Client: My target is glutamate 5-kinase from Bacillota: MRQKVTTQNKIVIKIGSSSLTHESGLIDLWKMESLVRQIVNIHNSGKKVIVVSSGAIAAGMGKMHLSERPQSIPEKQAAAAVGQSTLMHMYEKFFSEYGITVAQVLLTKEDMYEETRREHCTNALNTLIKHNIIPIINENDVVAIDEIKVGDNDTLSAEVCKMISFECLIILSDINGVYDKDPRQNPDAVQIFEIDDIRALDKIDASDSNTSVGTGGMITKFNAARLLAPSKINLLIINSQVDHILDRTLEGEKLGTFFHFSNSY
My starting nanobody, numbered sequentially along its chain, is: QVQLAESGGGLVQPGGSLRLSCSASGGSLSVYDMGWYRQAPGKQRELVASISSTKDGVTNYADSVKGRFTISRDNVEKRVYLEMNNLKPEDTAVYYCNAEGFGKQYWGQGTQVTVSS

Computed backbone of the complex, before any changes:
């Protein structure tokens, strides 16, 4: 069934904050090292990998000794700025244990929207990949304001996939994938393992008020799916808390929800 | 930011052909998925064809137009085209050019296509 996943060779992996943090919001070193080890294994198997990572605010809160999550945009930008340096240091440390070099790439919407900047970014990313360096991308939170901000790393990772013409996006999240209705309120909710037509999301969106519990977490993933569908770029939404999730997924195990858009019109 | 303008609509007999053109201003076309939508009176706007922003330019077509319509784009001239052949009365609608990227959509004002004896 998921033989299409095993043949994907150019992959963007989006790592959400919950995949990197304890419940306290501080960085979870075991989670981070485990993901890095799996990404290294994917890289060493001959696949080309780009990482889009969240977690800068969490790292910044820890470094700044904040007891509460920042609420204002300037405070979030400051925490992200402090934390981005720490986050990249942690990635560099973990990847270096396996002999892999990483590179920090910070982007705004304008960088990917402006044709010349987009071309420069594409060329830089291709050059990094040619040298077997794994790019680690995040939004440039210090300079990203509402008008030029991508808005979330699910959207950012989808646009990176399109910009560099990669084949597959993997979103690591704290959810098992897409369900036909809110499983918290419906014990008979059924997980959807495959979506081959983007129009299926319209029906799920119509009932979405019960699946979006005070947050836009699933909404951003549906938006990413809609961004990828016209380009027929595959998408996987998988739960980072599942043991060996990346290795098992790429071996073709039916984990999470697989969007392959073969029937999208 | 991006502004789209359609042209090439008109009245045509069944079996005829039209070529729609969409020009873009105010930004680069290359970063957007481009598409043509249509809306007949009393109906919802529907996707007719799309062409992705990726280098290989992946195309998608509604089932009702496959084999009859062809979408293409010229990023240098900032234009998107819809070649419509073997037109049928049910193709009668206002056709809209669409650019989509970064969670935003931009629309033209539309051009009328009427297929009638």
């Amino acid at each position: 069934m998921r033989q299409k996943v095993t043949t994907q060779n150019k992959i963007v992996i989006k790592i959400g904050s919950s995949s990197l943090t304890h419940e306290s919001g501080l960085i979870d070193l075991w989670k981070m090292e485990s993901l890095v080890r799996q990404i290294v294994n994917i890289h060493n198997s001959g696949k080309k990998v780009i990482v889009v990572s969240s977690g800068a605010i969490a790292a910044g809160m820890g470094k700044m000794h904040l007891s509460e999550r920042p609420q204002s945009i300037p405070e979030k930008q400051a925490a992200a700025a402090v934390g981005q340096s720490t986050l990249m240091h942690m990635y560099e440390k973990f990847f270096s244990e396996y002999g892999i070099t990483v590179a920090q790439v910070l982007l705004t919407k304008e960088d990917m929207y402006e044709e010349t900047r987009r071309e420069h970014c594409t060329n830089a990313l291709n050059t990094l990949i040619k040298h077997n360096i794994i790019p680690i991308i995040n939004e440039n939170d210090v300079v990203a304001i509402d008008e030029i901000k991508v808005g979330d790393n699910d959207t950012l990772s989808a646009e990176v996939c399109k910009m560099i013409s990669f084949e597959c996006l993997i979103i690591l999240s704290d959810i098992n994938g897409v369900y036909d209705k809110d499983p918290r309120q419906n014990p008979d909710a059924v997980q959807i393992f495959e979506i081959d037509d983007i129009r299926a999301l319209d029906k799920i969106d119509a009932s979405d008020s019960n699946t979006s519990v005070g947050t836009g977490g699933m909404i951003t993933k549906f938006n990413a799916a809609r961004l990828l569908a016209p380009s027929k770029i595959n998408l996987l939404i998988i739960n980072s808390q599942v043991d060996h999730i990346l290795d098992r997924t790429l071996e073709g195990e039916k984990l999470g929800t697989f969007f392959h858009f073969s029937n999208s019109y | 930011q991006v502004q789209l303008a359609e042209s090439g609509g008109g009245l045509v007999q069944p079996g005829g052909s039209l070529r729609l053109s969409c020009s873009a201003s105010g930004g680069s076309l290359s970063v957007y998925d481009m598409g043509w939508y249509r809306q007949a009176p009393g109906k919802q706007r529907e996707l007719v064809a799309s062409i992705s922003s990726t280098k290989d330019g992946v195309t998608n077509y509604a089932d009702s137009v496959k084999g009859r319509f062809t979408i293409s784009r010229d990023n240098v001239e900032k234009r998107v085209y819809l070649e419509m052949n073997n037109l049928k009365p049910e193709d009668t609608a206002v056709y809209y050019c669409n650019a989509e990227g970064f969670g935003k959509q931009y629309w033209g004002q539309g051009t009328q296509v009427t297929v009638s004896s």
How does it sit?

Consultant: Every structure and outcome here is computed, not measured. In CDR1, S28 hydrogen-bonds to target E115, V31 rests against target Y113 and R118, and D33 forms a salt bridge with target K162. CDR2 lies across target K162, S231 and K232, while the framework reaches target P230 and Y265. In CDR3, F102 nestles among target K109, M112, Y113 and E159.

Client: Do S to E at position 53 and T to D at position 54 strengthen or weaken binding?

Consultant: They are predicted to weaken it. The pose changes: in CDR2, E53 hydrogen-bonds to target S17, and position 54 leaves target K162 for D152 and the N153 backbone. Placing two acids together may be costly.

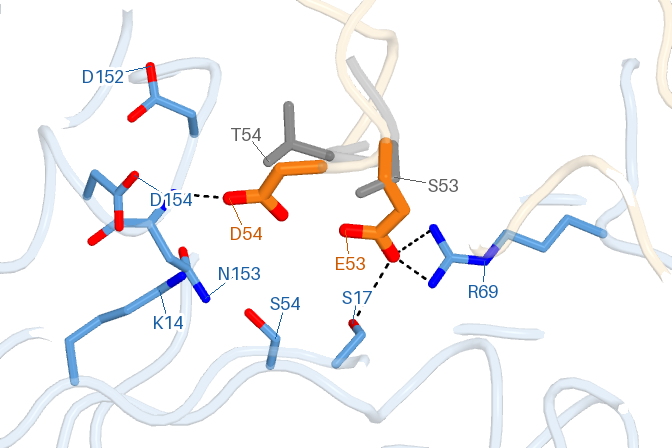
S to E at position 53 and T to D at position 54 near target S17 and D152, with the old binder overlaid on the new pose (old side chains gray, new orange, target blue). These views use one predicted model apiece and draw its polar contacts as dashes; only those that persist from model to model count as bonds in the text.

Client: I need to match the baseline, the best design so far. Do Y to A at position 32 and G to Y at position 103 clear that bar?

Consultant: No, the mutant is predicted to fall far short. Neither original residue, in CDR1 or CDR3, holds a steady target contact, and the mutant cannot be placed reliably, so contacts offer no explanation.

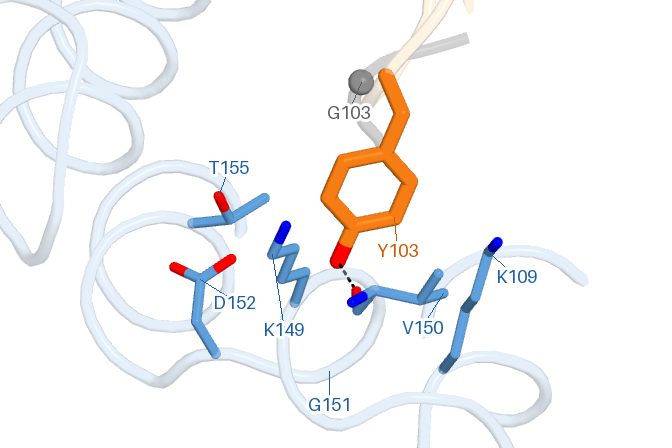
G to Y at position 103, with target K109 and V150.

Client: Are D to Y at position 33 and F to W at position 102 an improvement or a regression?

Consultant: A large predicted regression, with no trustworthy pose. Tyrosine lacks the charge that pairs with target K162, and tryptophan may be too bulky beside target M112 and Y113. Either could be responsible.

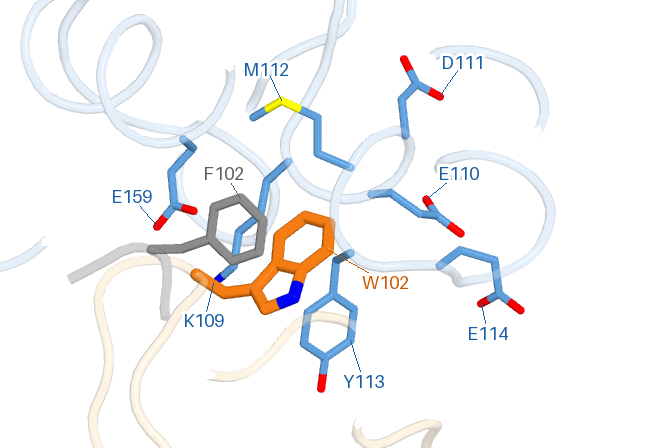
F to W at position 102, overlaid on the earlier pose near target M112 and Y113.

Client: Is binding stronger or weaker with S to T at position 50 and S to I at position 52?

Consultant: Much weaker, by prediction. These CDR2 serines sit by target P230 and S231, with S50 only grazing the surface. Branched side chains may crowd that spot, though the mutant's placement is uncertain.

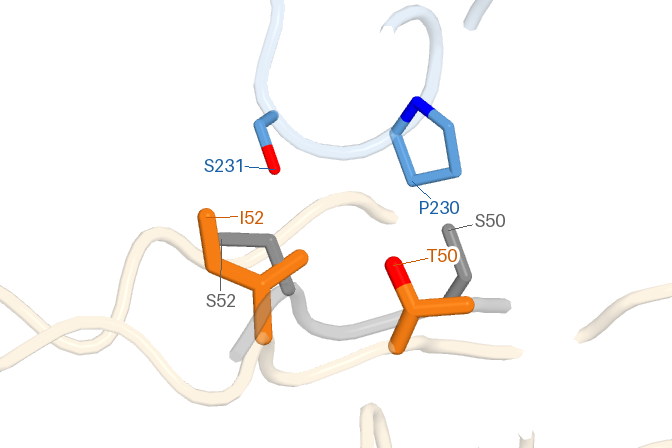
S to T at position 50 and S to I at position 52, with target P230 and S231.

Client: Do S to A at position 52 and K to R at position 55 at least match the baseline?

Consultant: No, they are predicted to fall short. A52 still meets target S231, R55 skims target S165 as the lysine does, and binder N60 gains a hydrogen bond to target K232. These contacts leave the decline unexplained.

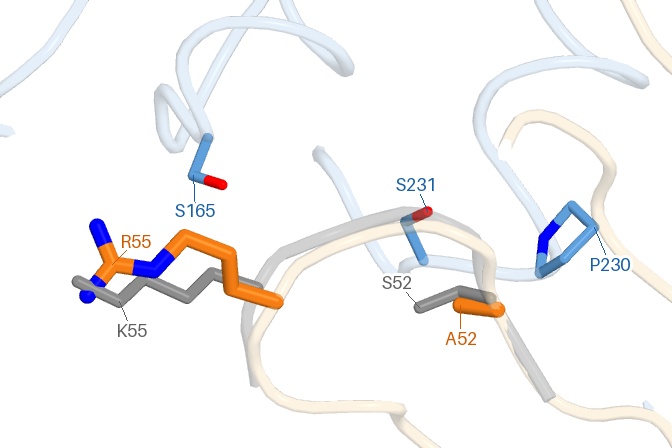
S to A at position 52 and K to R at position 55, with target S165 and S231.

Client: Are S to A at position 53 and K to R at position 104 a step forward or back?

Consultant: A long step back in predicted binding. S53 only brushes target R118 and K162, and K104 in CDR3 has no steady partner. No dependable pose emerges, and the cause is unclear.

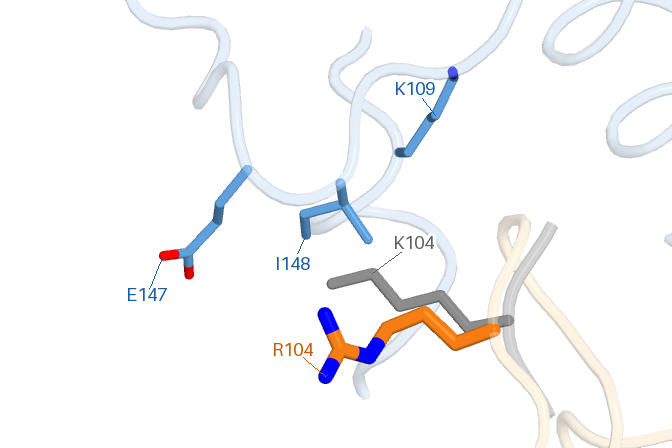
K to R at position 104, with target K109 and E147.

Client: Do E to N at position 100 and G to L at position 103 strengthen or weaken binding?

Consultant: They are predicted to strengthen it, and both CDR3 replacements enter the baseline. Unlike the glycine, L103 leans on target K109 and Y113, while binder F102 trades target M112 for L227. Added nonpolar contact plausibly helps. Position 100 has no steady contact either way, but may still contribute.

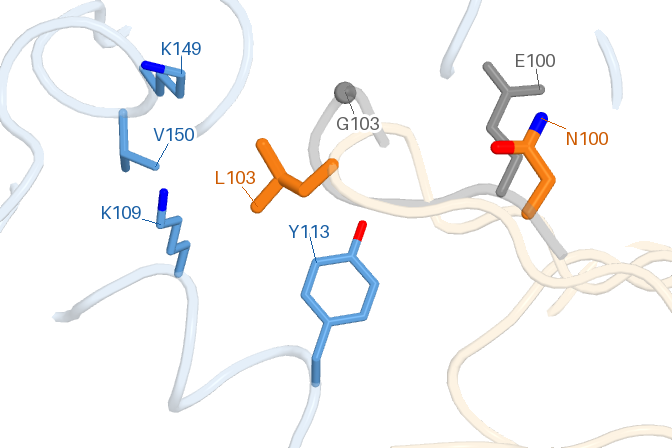
E to N at position 100 and G to L at position 103, with target K109 and Y113.

Client: Do S to G at position 30 and T to L at position 54 clear the new bar?

Consultant: No, they are predicted to miss it widely. In CDR1, glycine loses the hydrogen bond from S30 to target E115. L54 stays against target K162 and adds S231, which apparently fails to compensate or is itself harmful.

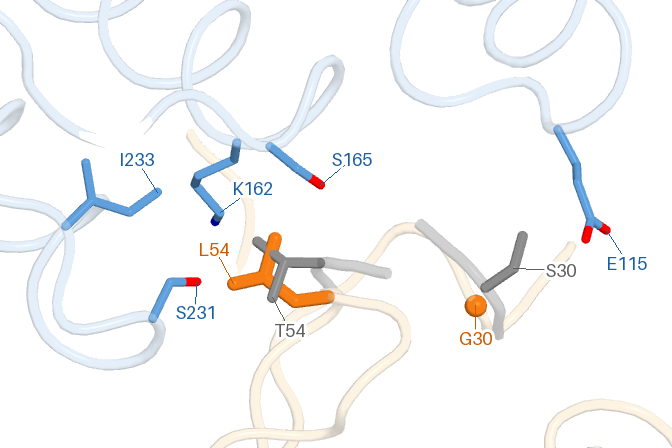
S to G at position 30 and T to L at position 54, with target E115, K162 and S231.

Client: Are T to I at position 54 and G to D at position 101 an improvement or a regression?

Consultant: A large predicted regression. I54 also adds target S231, and D101 in CDR3 turns a glancing contact with target Y113 into packing and a backbone hydrogen bond. However, binder S30 loses target E115 and binder L103 loses target Y113, suggesting that the loops shift unfavorably.

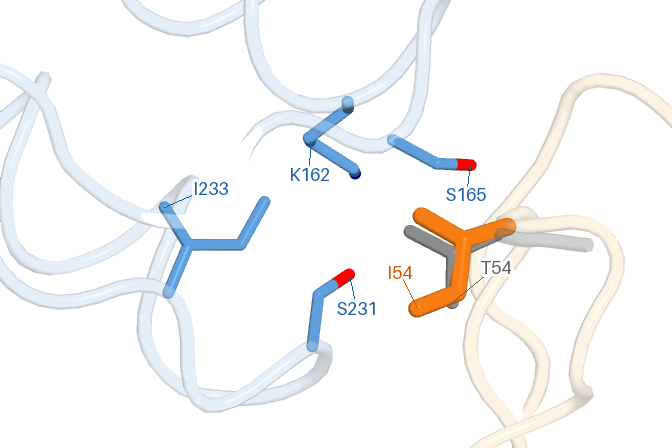
T to I at position 54, with target K162 and S231.

Client: Is binding stronger or weaker with S to D at position 30 and D to G at position 33?

Consultant: Far weaker in the prediction, with no reliable pose. The salt-bridge partner of target K162 is gone, and an acid replaces the hydrogen-bond donor to target E115. Both could hurt CDR1.

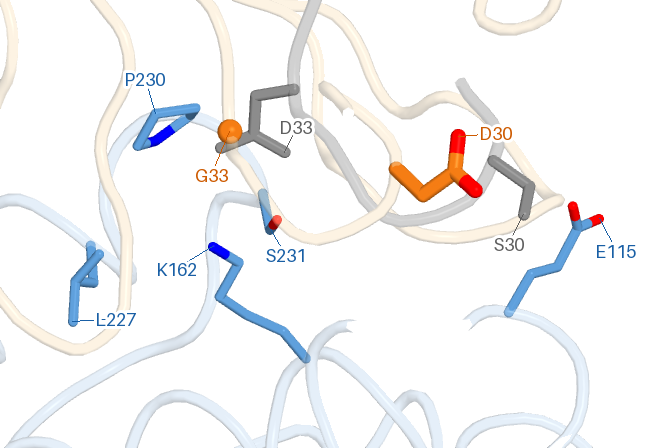
S to D at position 30 and D to G at position 33, with target E115 and K162.

Client: Do S to E at position 28 and G to L at position 101 reach the baseline?

Consultant: Yes, they are predicted to surpass it, and both carry forward. L101 lies against target Y113 and E159, with a backbone hydrogen bond to that tyrosine. Binder F102 regains target M112, though binder L103 leaves target Y113. E28 keeps contact with target E115 and bonds to its backbone, despite their like charges. Leucine filling space left by glycine is a plausible cause, but neither replacement is tested alone.

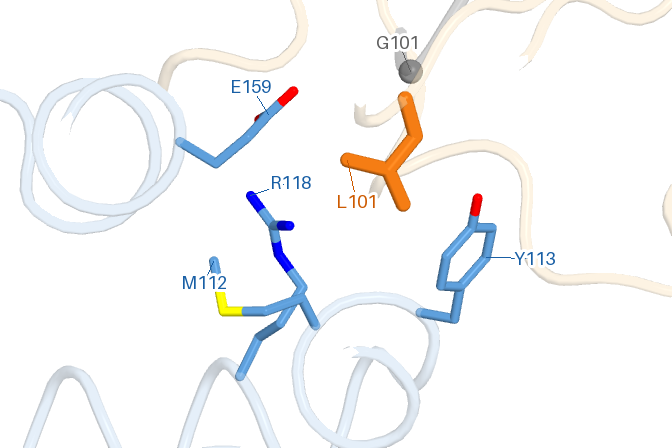
G to L at position 101, with target Y113 and E159.

Client: Are F to Y at position 102 and L to E at position 103 a gain or a loss?

Consultant: A predicted loss. Y102 gives up target V150, T155 and L156, plus the backbone hydrogen bond to target E159. Position 103 exchanges its current contacts, target N223, R226 and L227, for a salt bridge with target K109. The added polarity may suit this packed region poorly.

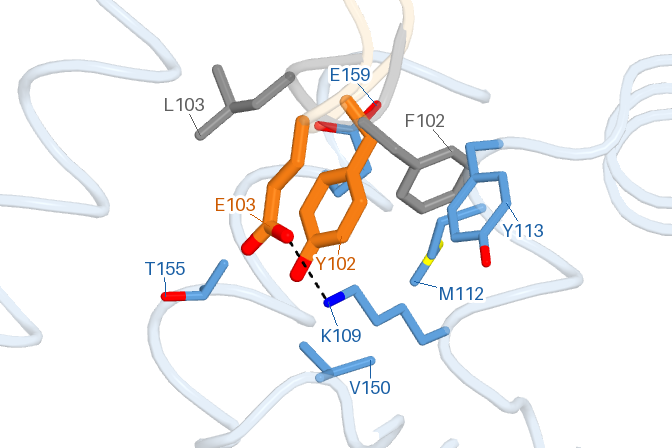
F to Y at position 102 and L to E at position 103 near target K109 and E159, with the old binder overlaid on the new pose.

Client: Do S to N at position 30 and L to I at position 103 strengthen or weaken binding?

Consultant: They are predicted to weaken it greatly. N30 loses the bond to target E115. I103 moves from target N223, R226 and L227 to Y113, which loses its packing with binder V31 and Y32 and its bond with binder L101. Even conservative replacements seem able to rearrange their neighbors.

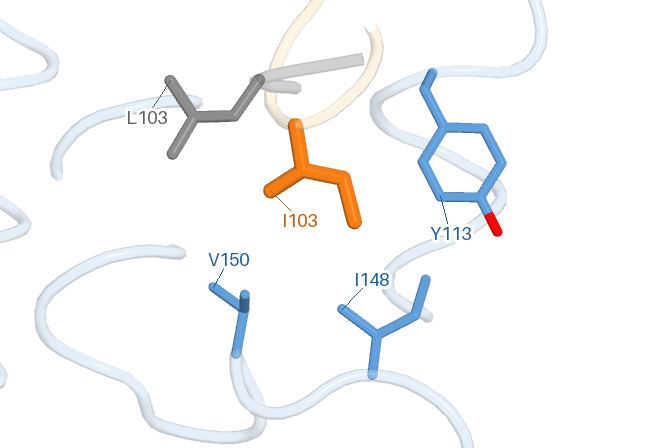
L to I at position 103 near target Y113, with the old binder overlaid on the new pose.

Client: Do E to D at position 28 and S to R at position 52 clear the bar?

Consultant: No, predicted binding falls far short, and the pose is unresolved. Aspartate shortens the reach toward target E115, and arginine may not fit where serine meets target S231.

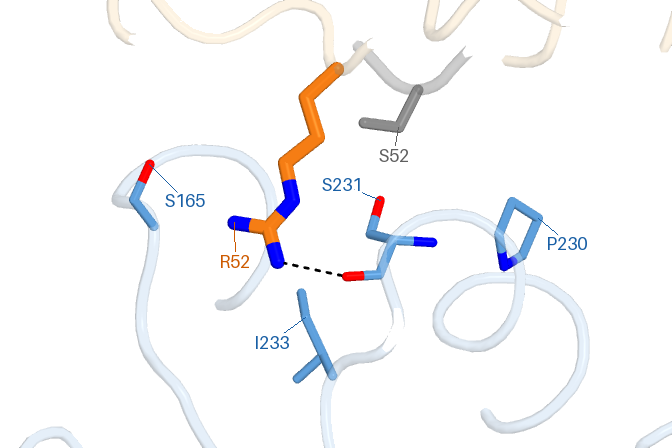
S to R at position 52, with target P230 and S231.

Client: Are G to K at position 57 and K to E at position 104 an improvement or a regression?

Consultant: A predicted improvement, so both join the baseline. Where K104 only skims target Y113, E104 hydrogen-bonds to it and forms a salt bridge with target K109. Binder F102 also gains target Y113. Complementary charge is the likelier explanation, since position 57 in CDR2 has no steady contact before or after.

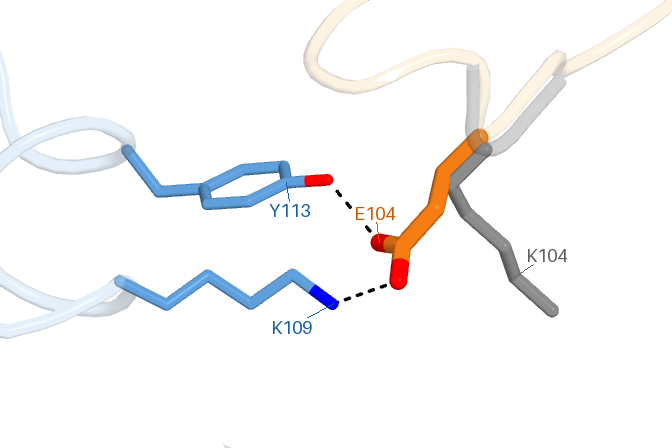
K to E at position 104, with target K109 and Y113.

Client: Is binding stronger or weaker with L to K at position 101 and E to K at position 104?

Consultant: Much weaker, as modelled. K104 loses both links to target K109 and Y113. K101 still touches target Y113 but loses its backbone bond there and its contact with target E159. Extra positive charge near target K109 is probably unwelcome.

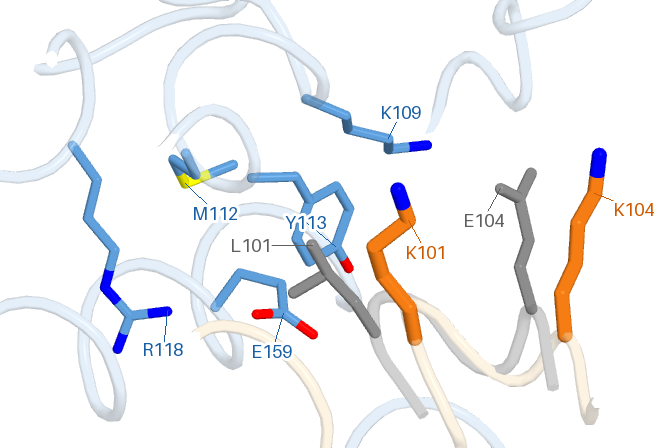
L to K at position 101 and E to K at position 104, with target K109, Y113 and E159.

Client: Do S to D at position 52 and F to M at position 102 match the baseline?

Consultant: No, they are predicted to fall short. D52 adds a hydrogen bond to target S231, but M102 loses target M112, V150, T155 and L156, and binder L101 loses contacts too. Flexible methionine seems to fill this pocket less well than a flat ring.

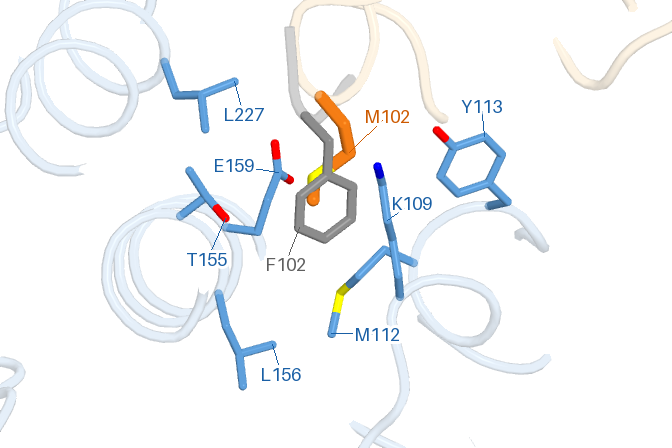
F to M at position 102, with target K109, M112, Y113 and E159.

Client: Which design comes out best?

Consultant: The current baseline, predicted to bind far better than the start, with a confidently modelled interface. It carries E28, K57, N100, L101, L103 and E104: QVQLAESGGGLVQPGGSLRLSCSASGGELSVYDMGWYRQAPGKQRELVASISSTKDKVTNYADSVKGRFTISRDNVEKRVYLEMNNLKPEDTAVYYCNANLFLEQYWGQGTQVTVSS

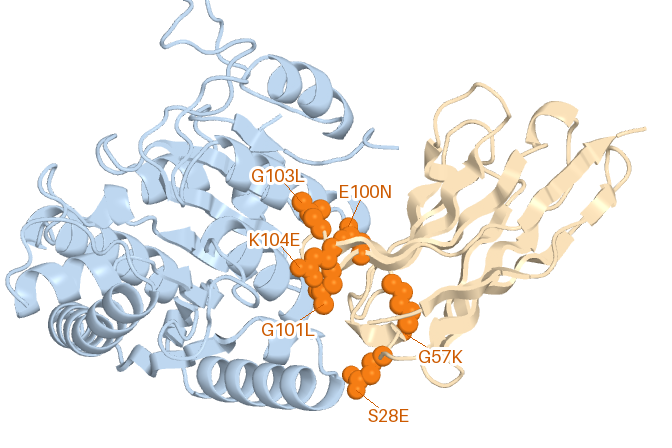
The final complex, with the target pale blue, the binder pale orange and side chains that differ from the start as orange spheres.

Client: What does this target want from a binder?

Consultant: The predictions favor a hydrophobic CDR3 stretch followed by an acid: L101 against target Y113 and E159, F102 in the pocket that includes target M112, V150 and L156, L103 against target N223 and L227, and E104 paired with target K109. In CDR1, they favor a small hydrogen-bond donor at position 30 for target E115 and an acid at position 33 for target K162. In CDR2, they favor keeping the small, polar S52 and T54 beside target S231 and K162.

They disfavor replacing F102, even with another aromatic, adding bulk at binder positions 52 or 54, and placing positive charge at binder positions 101 or 104. Because every mutant pairs two replacements, each preference for a single position remains an inference.